# Reshaping a minibinder for a WYL domain-containing protein

The target is a WYL domain-containing protein from an unclassified Nitrosospira, possibly just one domain of it.

Target sequence: MFETIKQKNRTGPVPRRTDLETTLCEAIRSKTRIRLHYKNEGHFRTFEPYIIYESAGRILVAGVQIKDDSRTLSTSGWREFEVDWVNTILRIRETFRPDPEFSPFKAKFGTNVICVVDRI

Starting binder: MLEFLKKVIDSLEAASSVVDQYFIENPVPAGSPNLSPDDKTALRIHNALIDAKSFVESLYDEEERNQ

Predicted complex (target, then binder):
């Protein structure tokens, strides 16, 4: 049975989120853009991942969303996603240069940083 | 020239949306070692469209600066 693009067909449920974290961390370390399908959305997002951290029992990946084929309906900017709700990650060849204003030392990240982009 | 390049970009975006829908209907979990032949083909198409769009966008930017 296929529910709407939903999560019941994911092969990466909660017990497998360490694989998602590893894939995201590889993209963070290589400064690589990814295509990300999240929750029940009808589209992919182009995303530059900066940091993975734990907050209130959730694992979050944060970074910059880039405008893409839905750019007339959405804008670039800082975004945060619960890793548990990520359905598919596709790596693409584009790389990014991290925002020099990014700081991993902000209070919201606390001491629970799992992976973070190198500025250089 | 700019109008032509914009039309090419829009067409590439439309094609990319078709491939995005394929992966919405056929999710590929992170770390999966065994992509089906169909998933491999779709991924090759996805990446080719992304690369083509980026190239044409660079031509658009170059043309815009030269006007």
């Amino acid at each position: 049975m296929f529910e709407t693009i939903k999560q019941k067909n994911r092969t990466g449920p909660v017990p497998r989120r360490t694989d998602l974290e590893t894939t995201l961390c590889e993209a963070i370390r290589s400064k690589t853009r990814i295509r990300l399908h999240y929750k029940n959305e009808g589209h992919f997002r182009t995303f530059e991942p900066y940091i993975i951290y734990e907050s209130a029992g959730r694992i979050l990946v944060a970074g910059v969303q880039i405008k893409d084929d839905s750019r007339t309906l959405s804008t670039s900017g800082w975004r945060e996603f619960e890793v548990d709700w990520v359905n598919t990650i596709l790596r693409i060849r584009e790389t990014f240069r991290p925002d020099p204003e990014f700081s991993p030392f902000k209070a919201k990240f606390g001491t629970n940083v799992i992976c973070v982009v190198d500025r250089i | 020239m700019l109008e032509f390049l914009k039309k090419v970009i829009d067409s590439l975006e439309a094609a990319s949306s078709v491939v995005d829908q394929y992966f919405i209907e056929n999710p590929v979990p992170a770390g999966s070692p065994n992509l089906s032949p169909d998933d491999k083909t779709a991924l090759r198409i996805h990446n080719a469209l992304i690369d083509a769009k980026s190239f044409v966008e660079s031509l658009y930017d170059e043309e815009e600066r030269n006007q």

None of these binders has been made or tested, so every structure and binding effect here is a prediction.

## Variant 1: Pro29Val

Pro29 sits in the binder's loop and has no lasting contact with the target. With valine there, the complex is predicted to form more readily, and this variant becomes the current lead.

Val29 settles against target Leu20 and Thr23, and the pose shifts. Binder Phe23 and Val28 gain backbone hydrogen bonds to target Thr88 and Ile89, respectively, and binder Pro27 meets target Asn87. Binder Ile24 leaves target His43, and binder Ala30 leaves target Leu20. Valine favors an extended backbone, which probably helps the loop pair with the target's strand.

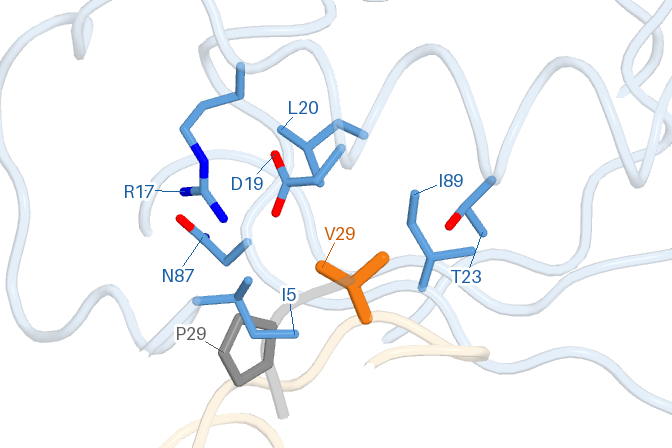
Pro29Val near target Leu20, Thr23 and Ile89, with the old side chain in gray, the new one in orange and target residues in blue. Here and below, any dashes link polar atoms that lie close in one sampled model; a bond that most other predictions lack is treated as absent in the text.

## Variant 2: Glu13Val

Glu13, in the binder's first helix, hydrogen-bonds to target Ser70. By the model's reckoning, the valine variant binds about as well as the current lead, which stays.

Val13 rests against Ser70 without the hydrogen bond, suggesting that the bond adds little.

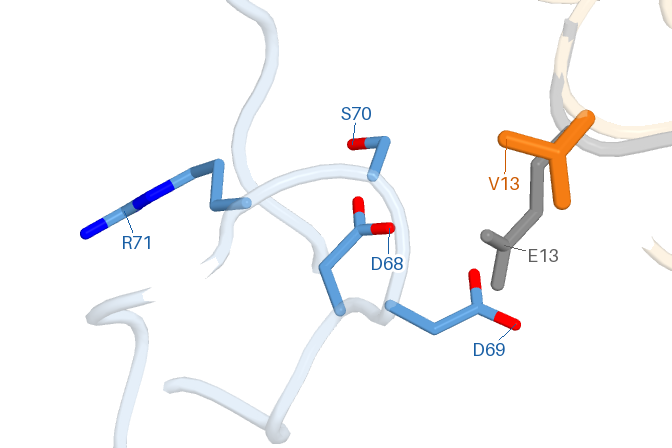
Glu13Val beside target Asp68, Asp69, Ser70 and Arg71.

## Variant 3: Ile24Leu

Ile24, in the binder's first helix, lies against target His37, Gly42 and Phe44. All told, the leucine variant is predicted to bind more weakly, and it is dropped.

Leucine reaches the same residues, but binder Phe23 loses its backbone hydrogen bond to target Thr88. Moving the side chain's branch point may disturb how the helix sits.

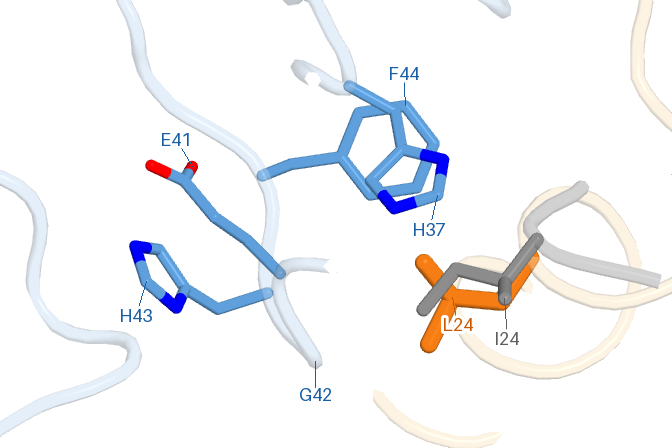
Ile24Leu among target His37, Gly42 and Phe44.

## Variant 4: Asp51Arg

Asp51, in the binder's second helix, forms a salt bridge with target Arg93. With arginine in its place, predicted affinity is lower than the current lead's, so the aspartate stays.

Arg51 finds no stable partner. The likely cost is the lost bridge, as a positive charge replaces the negative one that complemented Arg93.

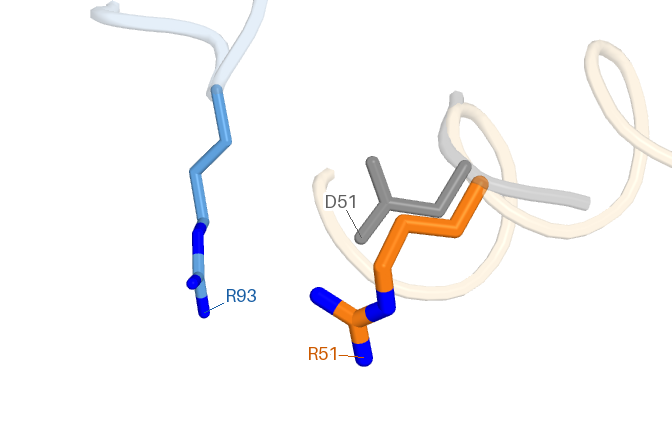
Asp51Arg near target Arg93.

## Variant 5: Val29Tyr

The binder's Val29 nestles against target Leu20 and Thr23. If it becomes tyrosine, the complex is expected to form far less readily, and valine is retained.

Tyr29 touches target Leu20 and hydrogen-bonds to target Asp19, but gives up Thr23. Binder Ala30 loses target Leu90, and binder Glu57 comes close to the similarly charged target Asp69. The ring seems too bulky to let the loop sit properly.

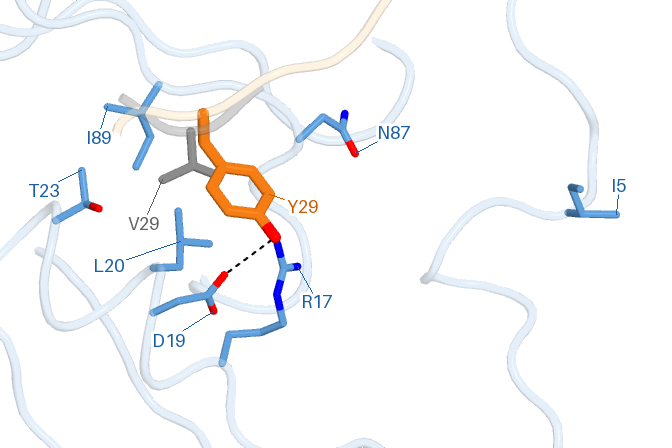
Val29Tyr near target Asp19, Leu20 and Thr23.

## Variant 6: Ser17Leu, Asn34Asp and Asn47Asp

Binder Ser17, in the first helix, and Asn34, in the loop, have no consistent target contacts, while Asn47, in the second helix, grazes target Arg91 and Ile92. The model makes this variant a weaker binder than the current lead, and it is set aside.

Leu17 and Asp34 find no partners, and Asp47 only brushes Arg91. Binder Ala30 loses its backbone hydrogen bond to target Thr23, which may matter, but no single replacement can be blamed.

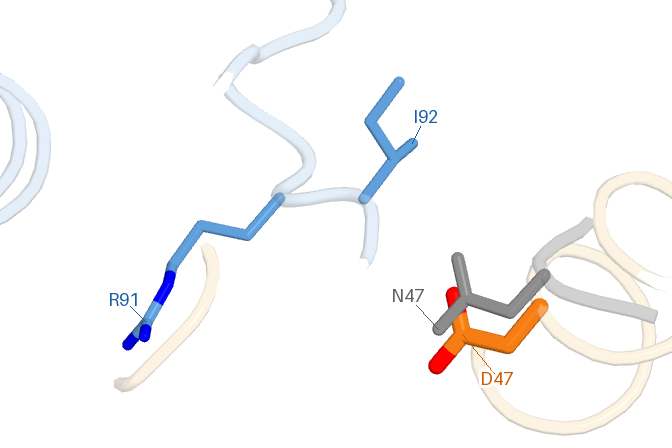
Asn47Asp near target Arg91 and Ile92.

## Variant 7: Glu57Arg

Glu57, in the binder's second helix, does not reliably touch the target. Overall, the arginine variant is predicted to bind much like the current lead, which is kept.

Arg57 has no regular partner either, and binder Ser54 loses a hydrogen bond to target Glu94. With neither side chain engaged, the charge reversal apparently matters little here.

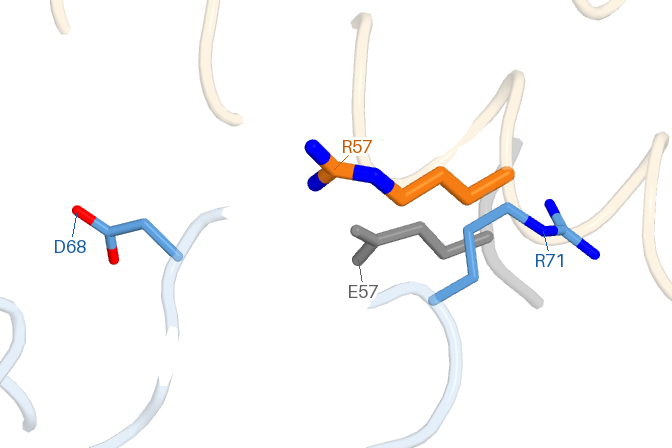
Glu57Arg with target Asp68 and Arg71.

## Variant 8: Leu43Val

Leu43, in the binder's second helix, just skims target Leu90. With valine there, computed affinity is higher, and this variant becomes the current lead.

Val43 also only skims Leu90. The gains lie elsewhere: binder Phe23 now presses against target Thr88, and binder Glu13 against target Asp69. A smaller side chain may let the binder settle more snugly, though its own contacts do not explain the result.

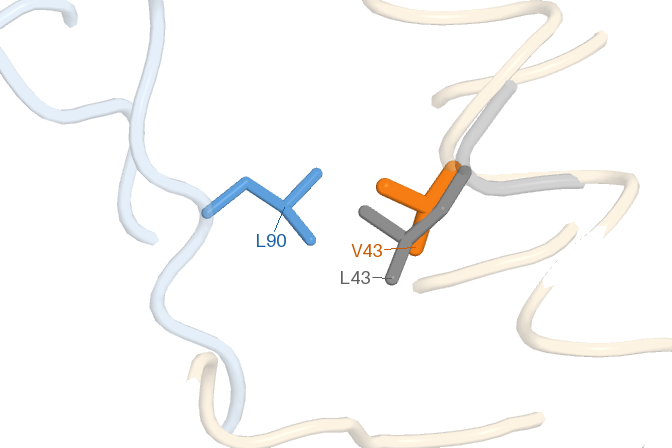
Leu43Val beside target Leu90.

## Variant 9: Ser17Leu

In the current lead, binder Ser17 hydrogen-bonds to target Arg71. If it becomes leucine, the complex is predicted to form about as readily, so the lead is unchanged.

Leu17 makes no lasting contact. Binder Glu13 and Lys53 also lose some of their hold on the target loop spanning Asp68 to Ser70, so these contacts appear dispensable.

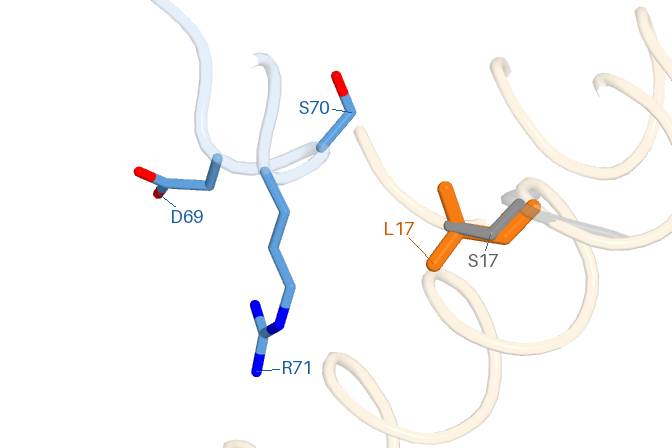
Ser17Leu near target Asp69, Ser70 and Arg71.

## Variant 10: Glu13Met

Binder Glu13 now hydrogen-bonds to the side chain and backbone of target Ser70, while lying against the negatively charged target Asp69. In the model's estimate, the methionine variant is about as good a binder as the current lead, and it is not adopted.

Met13 only grazes target Asp68, Ser70 and Arg71, and binder Lys53 loses its hydrogen bond to the Asp68 backbone. Relief from charge repulsion may offset the lost bonds.

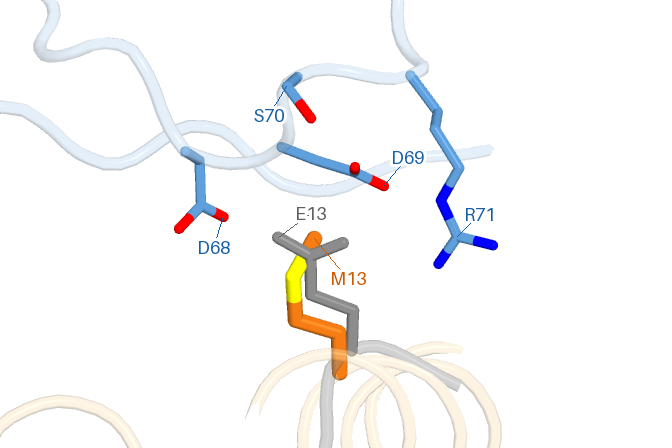
Glu13Met beside target Asp68, Asp69, Ser70 and Arg71.

## Variant 11: Pro27Arg

Pro27, in the binder's loop, rests against target Asn87. On balance, the arginine variant is predicted to bind far more weakly, and it is discarded.

The model cannot place this binder with confidence, so its contacts cannot be interpreted. Proline's ring restricts the backbone, and losing it may leave the loop poorly shaped.

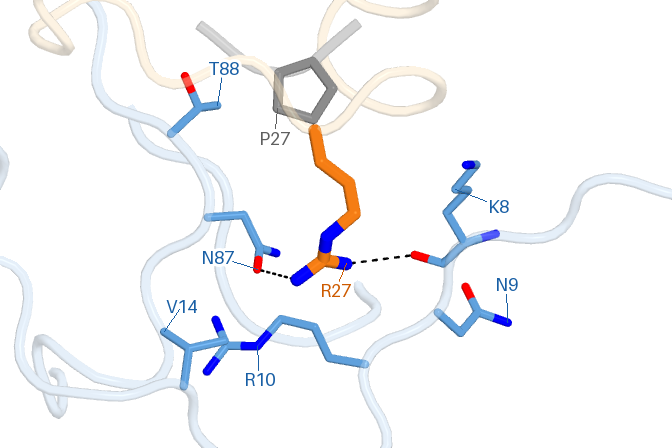
Pro27Arg with target Lys8, Asn9, Arg10, Asn87 and Thr88.

## Variant 12: Ile24Leu

This replacement now goes into the lead carrying Val43, where binder Ile24 still meets target His37, Gly42 and Phe44. Predicted affinity is lower than the current lead's, and isoleucine stays.

Leucine keeps those neighbors, but the bond from binder Phe23 to target Thr88 disappears again, along with the bonds from binder Glu13 to target Ser70. The repeat suggests that shape matters here as well as hydrophobicity.

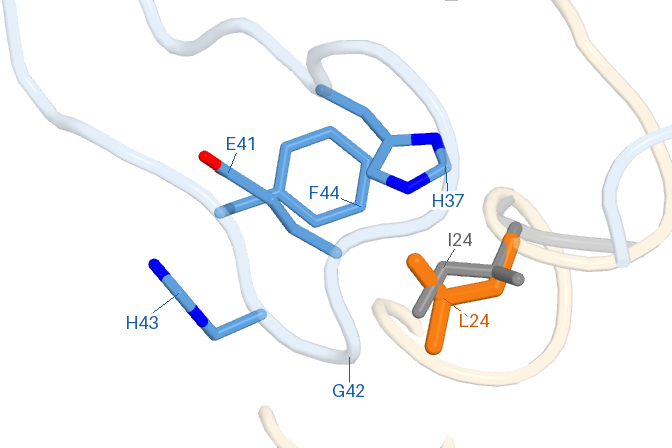
Ile24Leu with target His37, Glu41, Gly42, His43 and Phe44.

## Variant 13: Glu13Val

This replacement also returns in the Val43 lead, where binder Glu13 bonds to target Ser70 and abuts target Asp69. With valine, the complex is expected to form about as readily, and the current lead stands.

Val13 lightly touches target Asp69, Ser70 and Arg71, and binder Lys53 loses its bond to target Asp68. As with methionine, shedding repulsion may balance shedding hydrogen bonds.

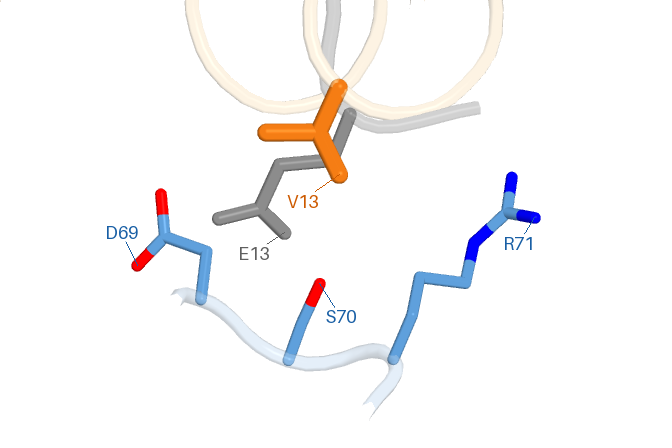
Glu13Val near target Asp69, Ser70 and Arg71.

## Variant 14: Pro27Leu

Binder Pro27, which leans on target Asn87, becomes leucine. The model reckons this variant a far weaker binder than the current lead, so proline remains.

The pose shifts, and Leu27 meets target Asn9 and Arg10 instead. Binder Ile24 gains target His43, but binder Phe23 and Glu13 lose their hydrogen bonds to target Thr88 and Ser70, respectively. Since both charged and hydrophobic replacements fare badly, proline's rigidity or compactness is probably what counts.

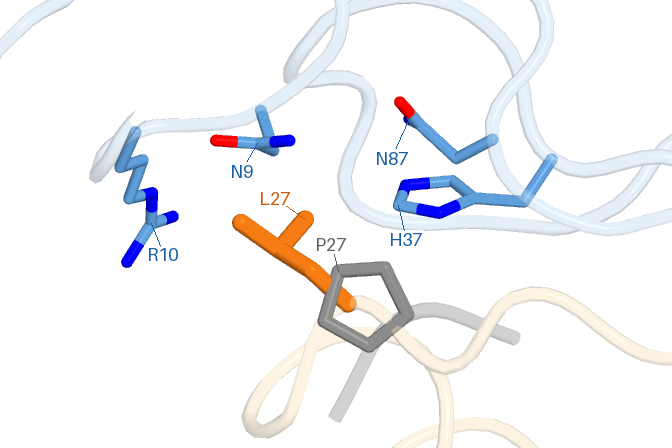
Pro27Leu near target Asn9, Arg10 and Asn87, with the old binder laid onto the new pose.

## Variant 15: Asp10Tyr, Glu13Leu and Ala30Phe

In the binder's first helix, Asp10 brushes target Ser70, and Glu13 engages target Asp69 and Ser70. In its loop, Ala30 makes backbone hydrogen bonds to target Thr23 and Ile89 and lies against target Leu90 and Arg91. Taken together, the replacements are predicted to weaken binding, and none is kept.

Tyr10 has no stable contact, and Leu13 rests on Ser70 without hydrogen bonds. Phe30 preserves alanine's contacts and adds packing against Thr23 and Ile89. Extra contact is evidently not enough, but the responsible replacement is unclear.

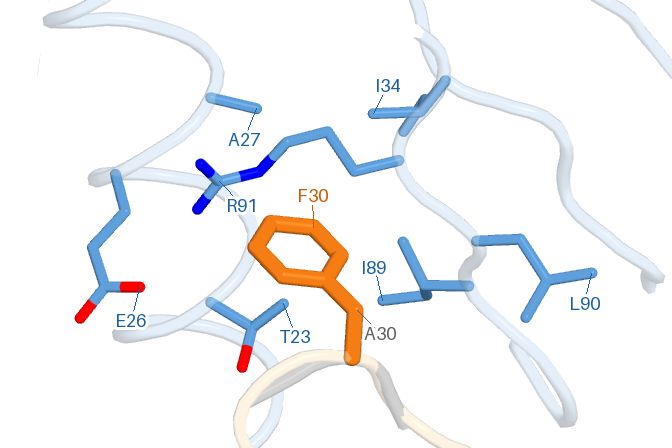
Ala30Phe near target Thr23, Ile89, Leu90 and Arg91.

## Variant 16: Glu13Val, Asn47Asp and Glu57Arg

Binder Glu13 touches target Asp69 and Ser70, binder Asn47 grazes target Arg91 and Ile92, and binder Glu57 has no regular partner. With all three replaced, predicted affinity is higher, and this variant becomes the current lead.

Val13 lies against target Asp69, which now forms salt bridges with binder Arg57 and Lys53. Asp47 only brushes target Arg91. Binder Ile24, His46 and Lys53 lose contacts with target Phe44, Arg35 and Asp68, respectively.

Removing Glu13's charge may free Asp69 to pair with the positive side chains. That remains an inference: Glu13Val and Glu57Arg each changed little alone, and Asn47Asp was never isolated.

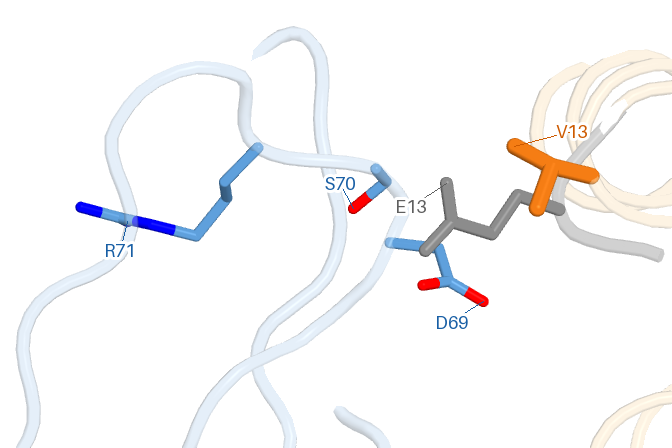
Glu13Val beside target Asp69, Ser70 and Arg71.

## What this target wants

Variant 16 is the best design overall, carrying Glu13Val, Pro29Val, Leu43Val, Asn47Asp and Glu57Arg. It is predicted to bind far better than the starting binder, with a confidently modelled interface.

Final binder: MLEFLKKVIDSLVAASSVVDQYFIENPVVAGSPNLSPDDKTAVRIHDALIDAKSFVRSLYDEEERNQ

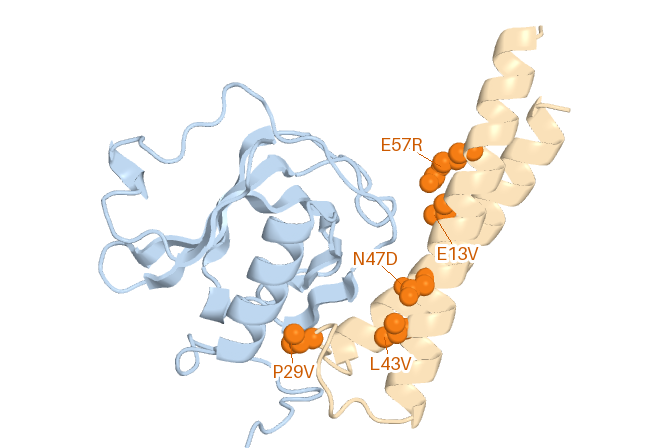
The whole final complex, with the target in pale blue, the binder in pale orange and side chains that differ from the start as orange spheres.

The predictions favor a binder loop whose backbone, at Val28 and Ala30, pairs with target Ile89. They support proline at binder position 27 and a compact valine at 29, against target Leu20 and Thr23.

Hydrophobic packing surrounds that pairing. Binder Phe23 meets target Phe44 and Leu90, and binder Ile50 meets target Ile92, though neither was varied. At binder position 24, isoleucine is preferred to leucine, and at 43, valine is.

Complementary charges complete the modelled interface. Binder Asp20, Asp39 and Asp51 pair with target Arg35, Lys6 and Arg93, respectively. Binder Lys53 and Arg57 pair with target Asp69, alongside an uncharged residue at the otherwise tolerant binder position 13.

The predictions argue against replacing the binder's Pro27 with arginine or leucine, putting a bulky ring at its position 29, reversing the charge at its position 51, or disturbing the backbone bonds that hold it to the target's strand.